# Minibinder replacements against phosphohistidine phosphatase

The target is phosphohistidine phosphatase from Candidatus Venteria ishoeyi.

Target sequence: MKTLILLRHAKSSWDHPGLSDFERPLNARGLKNAPKMGRRLAQRQLPIEQIISSPAKRALTTANIVAEQLQYPLSDIQQDAQIYEASVGDLMAVVQKFDDQLSCIMLVGHNPGLTSLSYYLTAYQVNNMPTCSLFCAEFDSERWENIHPASGQMTFFDYPKKIA

Starting binder: MEERRRFDRRRLERIIEDYAEIQMEFAFREGRRIDDAELDEMVIVGIRLYLGSDAGEGRSVDELERDIGYDEFFAEAKERLRRRYERRLRQ

Modelled complex:
Amino acid sequence: MKTLILLRHAKSSWDHPGLSDFERPLNARGLKNAPKMGRRLAQRQLPIEQIISSPAKRALTTANIVAEQLQYPLSDIQQDAQIYEASVGDLMAVVQKFDDQLSCIMLVGHNPGLTSLSYYLTAYQVNNMPTCSLFCAEFDSERWENIHPASGQMTFFDYPKKIA
Amino acid sequence: MEERRRFDRRRLERIIEDYAEIQMEFAFREGRRIDDAELDEMVIVGIRLYLGSDAGEGRSVDELERDIGYDEFFAEAKERLRRRYERRLRQ
Repeated sequence: MKTLILLRHAKSSWDHPGLSDFERPLNARGLKNAPKMGRRLAQRQLPIEQIISSPAKRALTTANIVAEQLQYPLSDIQQDAQIYEASVGDLMAVVQKFDDQLSCIMLVGHNPGLTSLSYYLTAYQVNNMPTCSLFCAEFDSERWENIHPASGQMTFFDYPKKIA
Repeated sequence: MEERRRFDRRRLERIIEDYAEIQMEFAFREGRRIDDAELDEMVIVGIRLYLGSDAGEGRSVDELERDIGYDEFFAEAKERLRRRYERRLRQ
């Protein structure tokens, strides 16, 4: 059994014209929603063994805030540049190289890649993963390399405006 | 009138093609053919995926018409998908 949690970074700011896209920070709404969604994820008590994030500032900041709510050590968060502006193929390459000793991994990234990946892996169509949304899929597989299209079961899809 | 972020045509085309590849892979695994309406849907969904990304944030389909011409873009994108699908059938 493998569990993959997809987290789209929280809402970012466009108010800093001197910054590159890579350096864009979270905006006030993103800073409010990230800990909220982190607390909701923590309540699910999932045994998250690794958090892997795009190194873009908005993604890594989201990962740090969520990790704090999970009591997951910030120093254990891994970064993978391949996640930044990734296609589905790029994201699949990242997922298929995950350590098979780890059964529950969270990947923090960007749209449209994450929305497309959620559909690719599960055939469950959410139309759009909003900023700071969580999509969780389970796979009946012993190896991440053997995860293939439509092989996953969506277990939950959660987002800031969802009434719980 | 303030300058606004422009539609990134190449990124939009890549997104459409990436989504279409997923759909074509599913059709292949299911042993079914893709019809003309499904090609239309692939372009439509690809556009919506762009609008749901950071690049498309705050933008709409109406603004796409203004920036690059919706009907002409749609027809060109659909024809590229049709050619890709036909090549895949030959493999």

All structures and binding effects here came from computation, not measurement.

## Glu3 to Tyr and Glu65 to Leu

Neither the binder's loop residue Glu3 nor Glu65 in helix 3 had a steady target contact. With both replaced, the modelled complex seemed more tightly bound, and this mutant became the parent sequence. Tyr3 lay against target Trp14 and Pro17, while Leu65 made no lasting contact. Aromatic packing may have helped, though neither replacement was tested alone.

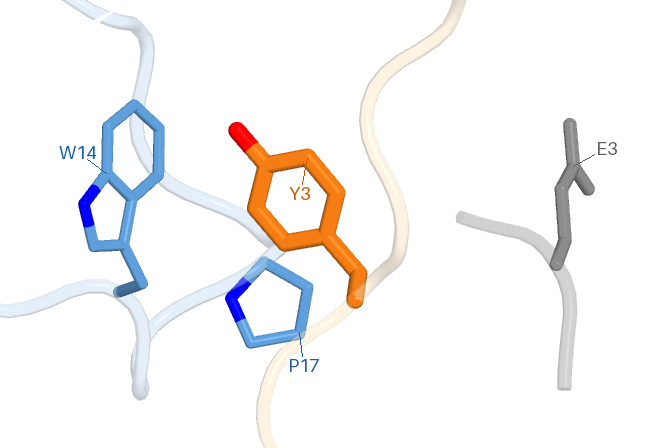
Glu3 to Tyr by target Trp14 and Pro17, with the old binder overlaid on the new pose (old side chain gray, new orange, target blue). The close-ups each come from a single predicted structure, whose polar contacts are dashed; the text follows the consensus of the predictions, so the two can differ.

## Tyr3 to Glu and Glu57 to Asp

In the parent sequence, Tyr3 touched target Trp14 and Pro17, and loop residue Glu57 formed a salt bridge with target Lys11. Replacing them was predicted to disfavor binding. Neither new residue held a contact, and binder Glu25 and Gly52 lost hydrogen bonds to target Tyr120 and Asn111, respectively. Losing the ring, shortening the acid, or both could have been responsible.

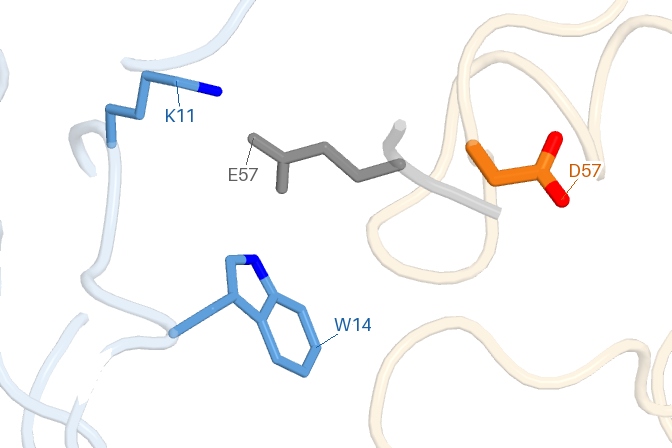
Glu57 to Asp near target Lys11 and Trp14.

## Leu12 to Ile and Arg59 to Tyr

Binder Leu12 in helix 1 and Arg59 in a loop had no persistent target contacts. These replacements strengthened predicted binding, and both entered the parent sequence. The new residues made no steady contact either, so the contacts did not explain the gain.

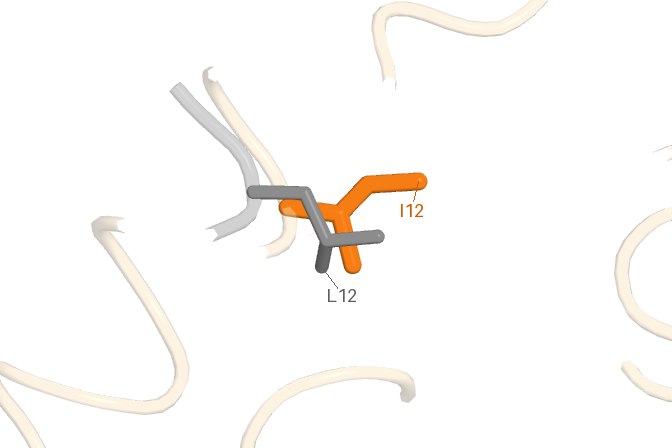
Leu12 to Ile, with no target residue near enough to draw.

## Glu25 to Met and Glu57 to Ser

Binder Glu25, in helix 1, rested against target Tyr120 and Pro149, while Glu57 paired with target Lys11 and hydrogen-bonded to Trp14. The mutant seemed more loosely bound in the prediction. Met25 preserved the packing and Ser57 the hydrogen bond, but the salt bridge disappeared, a plausible cost of removing the charge. Binder Ile22 also lost target Ser116, and Gly52 lost Asn111.

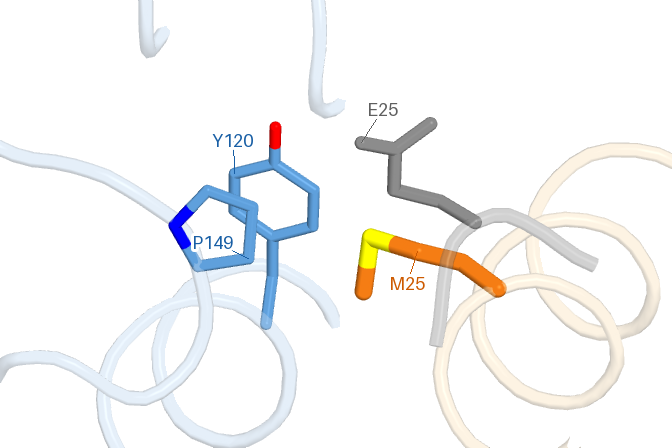
Glu25 to Met beside target Tyr120 and Pro149.

## Asp18 to Glu and Glu25 to Lys

In helix 1, Asp18 only grazed target Ser87, and Glu25 leaned on target Tyr120 and Pro149. The pair of replacements was computed to disfavor binding. Glu18 reached target Ser87 and Val88, bonding to the latter's backbone, and Lys25 hydrogen-bonded to Tyr120 while still touching Pro149. However, binder Ile22 lost target Ser116 and Arg29 lost Pro149, so the new bonds may have come at the expense of packing.

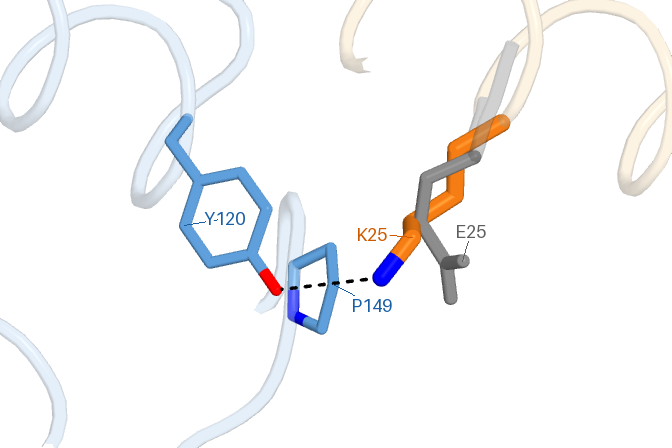
Glu25 to Lys beside target Tyr120 and Pro149.

## Glu25 to Leu and Asp54 to Glu

Binder Glu25 contacted target Tyr120 and Pro149. Loop residue Asp54 formed salt bridges with target Arg8, Arg24 and Arg58 and a hydrogen bond with His9. The replacements weakened predicted binding. Leu25 kept only Pro149. Glu54 gained target Ser12 and Trp14, but lost Arg8 and approached the target's negatively charged Asp21. Despite new hydrogen bonds elsewhere, the longer acid probably fitted this basic pocket less well.

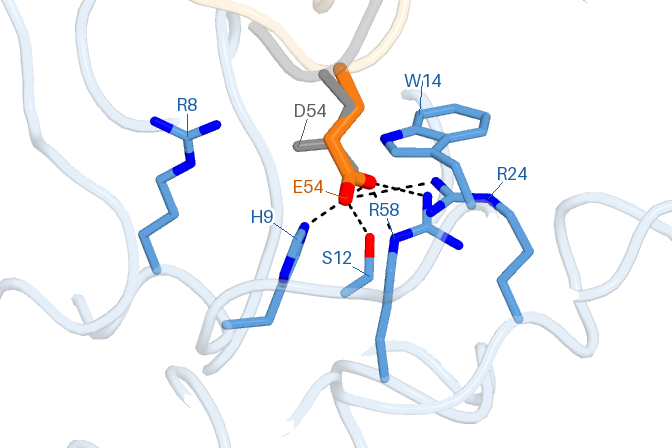
Asp54 to Glu among target Arg8, His9, Ser12, Trp14, Arg24 and Arg58.

## Gly52 to Glu and Asp54 to Glu

Binder Gly52, in helix 2, hydrogen-bonded through its backbone to target Arg8 and Asn111, beside Asp54 in the arginine pocket. With glutamate at both positions, the modelled complex seemed far more loosely bound. Glu52 paired with Arg8 and touched target Asn128, but the backbone bonds were gone. Glu54 lost its salt bridges and sat near target Glu85, a like charge. Helix 1 contacts with target Glu85 and Tyr119 also broke, suggesting that the added bulk shifted the binder.

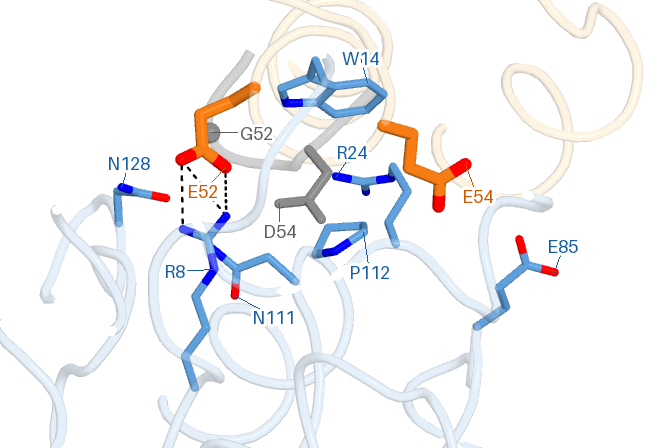
Gly52 to Glu and Asp54 to Glu near target Arg8, Arg24, Glu85, Asn111 and Asn128.

## Gln23 to Glu and Val61 to Arg

Gln23 in helix 1 hydrogen-bonded to target Tyr119, whereas Val61 in helix 3 had no regular target partner. The replacements favored binding in the prediction and were carried into the parent sequence. Glu23 kept the bond and also nestled against Tyr119, while Arg61 made no steady contact. Binder Arg48 gained a hydrogen bond to target Asn127, and Glu57 added packing with Trp14. A carboxylate is a good acceptor for a tyrosine hydroxyl, but the credit could belong to either replacement.

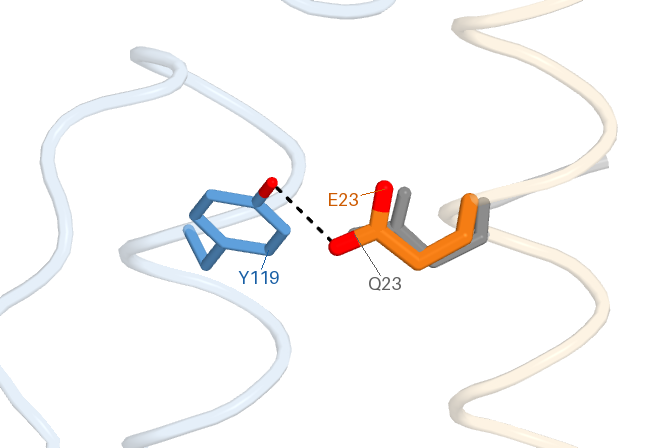
Gln23 to Glu beside target Tyr119.

## Arg11 to Glu and Glu57 to Asp

Arg11 in helix 1 formed a salt bridge with target Glu85, and binder Glu57 engaged target Lys11 and Trp14. The replacements left predicted binding about as it was, and the parent sequence stayed. Glu11 lost the bridge, while this time Asp57 held both the Lys11 bridge and the Trp14 hydrogen bond. The pairing with Glu85 therefore looked dispensable.

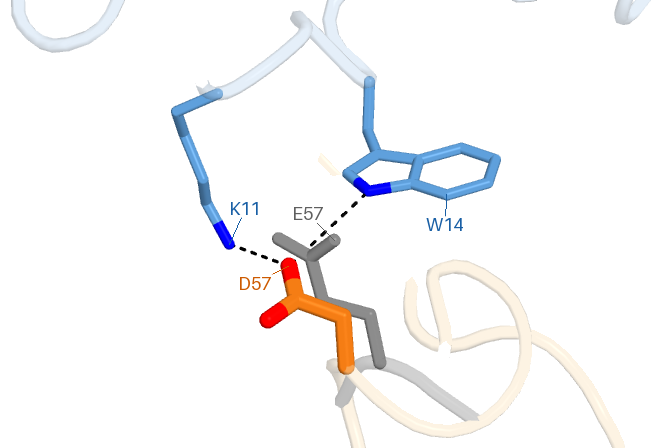
Glu57 to Asp beside target Lys11 and Trp14.

## Ile22 to Val and Glu23 to Phe

In helix 1, Ile22 sat against target Ser116, Tyr119 and Tyr120, and Glu23 bonded to Tyr119. The modelled mutant seemed much more loosely bound. Val22 kept the tyrosines but exchanged Ser116 for target Val88, and Phe23 found no steady partner. A smaller hydrophobic side chain and a missing hydrogen bond acceptor could both have hurt.

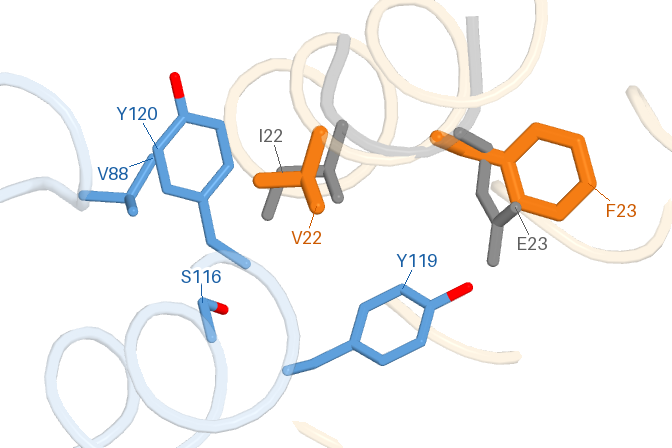
Ile22 to Val and Glu23 to Phe near target Val88, Ser116, Tyr119 and Tyr120.

## Arg11 to Leu and Glu57 to Asp

Binder Arg11 paired with target Glu85, and Glu57 with target Lys11 and Trp14. These replacements had a roughly neutral influence on computed binding and were not kept. Leu11 made no lasting contact, while Asp57 reproduced the glutamate's interactions. Again the Glu85 bridge appeared to matter little, perhaps because exposed ion pairs compete with water.

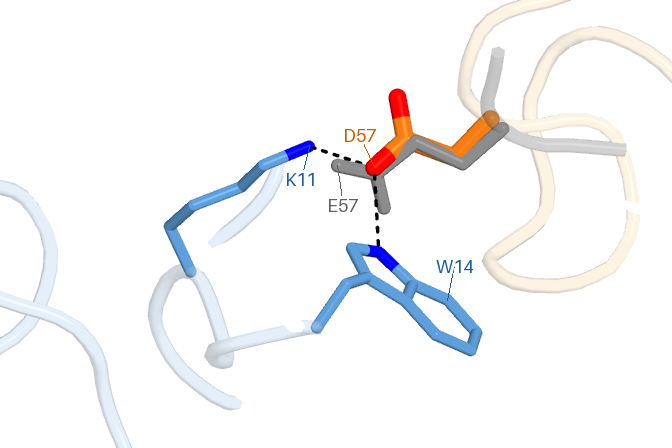
Glu57 to Asp with target Lys11 and Trp14.

## Arg5 to Phe and Ile22 to Tyr

Binder loop residue Arg5 had no steady contact in the parent sequence, while Ile22 lay against target Ser116, Tyr119 and Tyr120. The replacements greatly weakened predicted binding. Phe5 reached target Trp14. Tyr22 kept Tyr120 but traded its other partners for target Val88 and Gly89, and binder Phe26 lost Tyr119, Tyr120 and Ala123. The large ring at position 22 probably pried this part of helix 1 away.

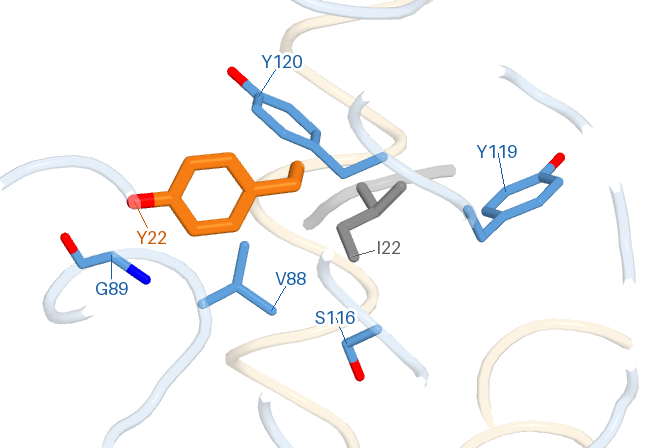
Ile22 to Tyr among target Val88, Gly89, Ser116, Tyr119 and Tyr120.

## Asp54 to Glu and Glu57 to Leu

Binder Asp54 occupied the target's arginine pocket, and Glu57 held target Lys11 and Trp14. With both replaced, the complex was predicted to be far more loosely bound. No reliable binding arrangement emerged, so new contacts could not be read. Lengthening one acid while removing the other may have undone the loop's grip.

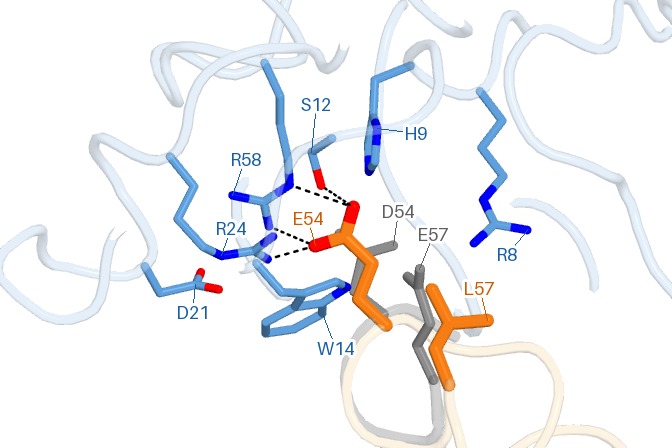
Asp54 to Glu and Glu57 to Leu, with target residues including Arg8, His9, Trp14, Arg24 and Arg58.

## Phe26 to Met and Asp54 to Leu

Phe26 in helix 1 covered target Tyr119, Tyr120, Ala123, Pro149 and Ala150, while binder Asp54 paired with the target's arginines. The replacements strongly disfavored predicted binding, and the binder's placement became uncertain. Leucine cannot balance a cluster of positive charges, and methionine lacks a flat aromatic face, so either change might have been costly.

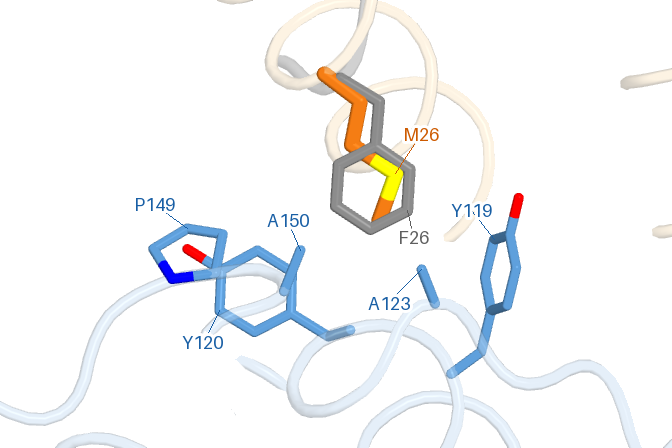
Phe26 to Met, overlaid on the parent sequence's pose, by target Tyr119, Tyr120, Ala123, Pro149 and Ala150.

## Glu25 to Phe and Arg48 to Thr

Binder Glu25 now hydrogen-bonded to and touched target Tyr120, and Arg48 in helix 2 did the same with target Asn127. The replacements weakened computed binding. Phe25 lay against Tyr120 and Pro149 without a hydrogen bond, and the shorter Thr48 lost Asn127. The extra hydrophobic contact apparently did not repay the lost polar ones.

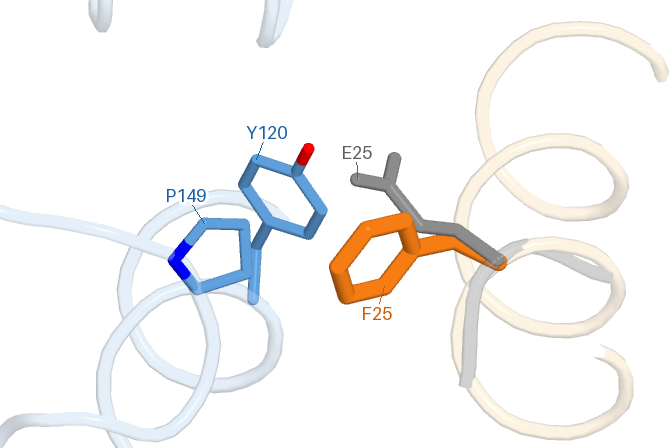
Glu25 to Phe beside target Tyr120 and Pro149.

## Leu49 to Ile and Glu57 to Gln

Leu49 in helix 2 rested on target Thr115, and binder Glu57 engaged target Lys11 and Trp14. The mutant seemed far more loosely bound in the prediction, with no trustworthy pose to inspect. Both replacements preserved size, but isoleucine branches nearer the backbone and glutamine cannot form a salt bridge. Either difference could have mattered.

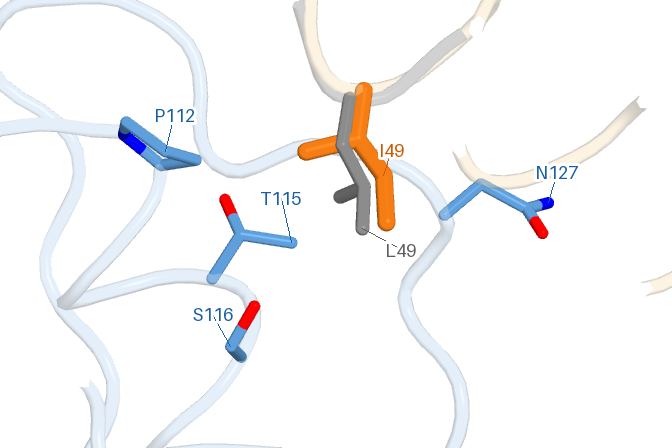
Leu49 to Ile near target Pro112, Thr115, Ser116 and Asn127.

## Asp54 to Ser and Glu57 to Asp

Binder Asp54 bound target Arg8, His9, Arg24 and Arg58, and Glu57 bound target Lys11 and Trp14. The replacements were predicted to disfavor binding. Ser54 only brushed the pocket, whereas Asp57 kept the glutamate's contacts. Binder Arg29 gained a bond to target His148, and Arg48 lost its packing with Asn127. Since Asp57 had been tolerated alongside the Arg11 replacements, the missing charge at position 54 was the likelier cause.

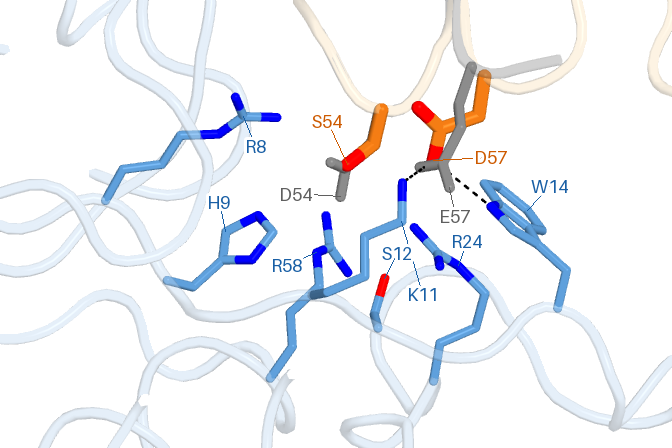
Asp54 to Ser and Glu57 to Asp near target Arg8, His9, Lys11, Trp14, Arg24 and Arg58.

## Ile22 to Leu and Arg48 to Thr

Binder Ile22 touched target Ser116, Tyr119 and Tyr120, and Arg48 bonded to target Asn127. The replacements sharply weakened predicted binding. Leu22 exchanged Tyr119 for target Val88, and Thr48 lost Asn127. Binder Phe26 also slipped off target Ala123 and Ala150. Thr48 had accompanied a smaller loss when paired with Phe25, hinting that leucine's shape added to the damage.

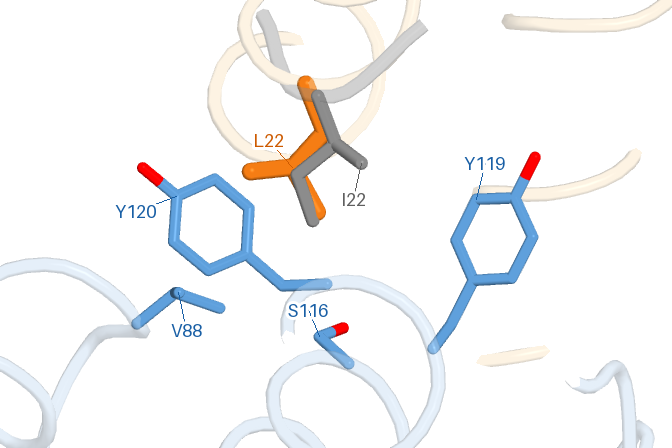
Ile22 to Leu among target Val88, Ser116, Tyr119 and Tyr120.

## The best design and what the target wants

The best design carried Tyr3, Ile12, Tyr59, Leu65, Glu23 and Arg61. It was predicted to bind far better than the starting binder, with a confidently modelled interface. Of these replacements, only Glu23 held a steady target contact in the final structure, so contacts explained the gain only partly.

Final binder: MEYRRRFDRRRIERIIEDYAEIEMEFAFREGRRIDDAELDEMVIVGIRLYLGSDAGEGYSRDELLRDIGYDEFFAEAKERLRRRYERRLRQ

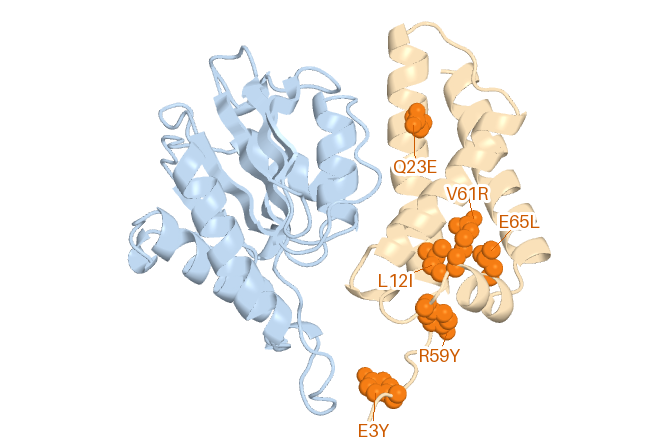
The final complex, with the target pale blue, the binder pale orange and side chains that differ from the start as orange spheres.

Every mutant combined replacements, so preferences at single positions remain inferences. In the binder's loop, the predictions favor Asp54 for the pocket of target Arg8, His9, Arg24 and Arg58, and an acid at position 57 for target Lys11 and Trp14, with glutamate holding on more consistently than aspartate. In helix 2, they favor keeping Gly52 close to target Arg8 and Asn111, Leu49 on Thr115, and the long, polar Arg48 at Asn127.

Along helix 1, the predictions favor Ile22 and aromatic Phe26 against the target's Tyr119 and Tyr120, with Glu23 and Glu25 accepting hydrogen bonds from those tyrosines. Position 11 appears permissive. They argue against lengthening or neutralizing Asp54, removing the charge at 57, adding bulk at 52, reshaping Ile22, or trading the glutamates at 23 and 25 for hydrophobic side chains.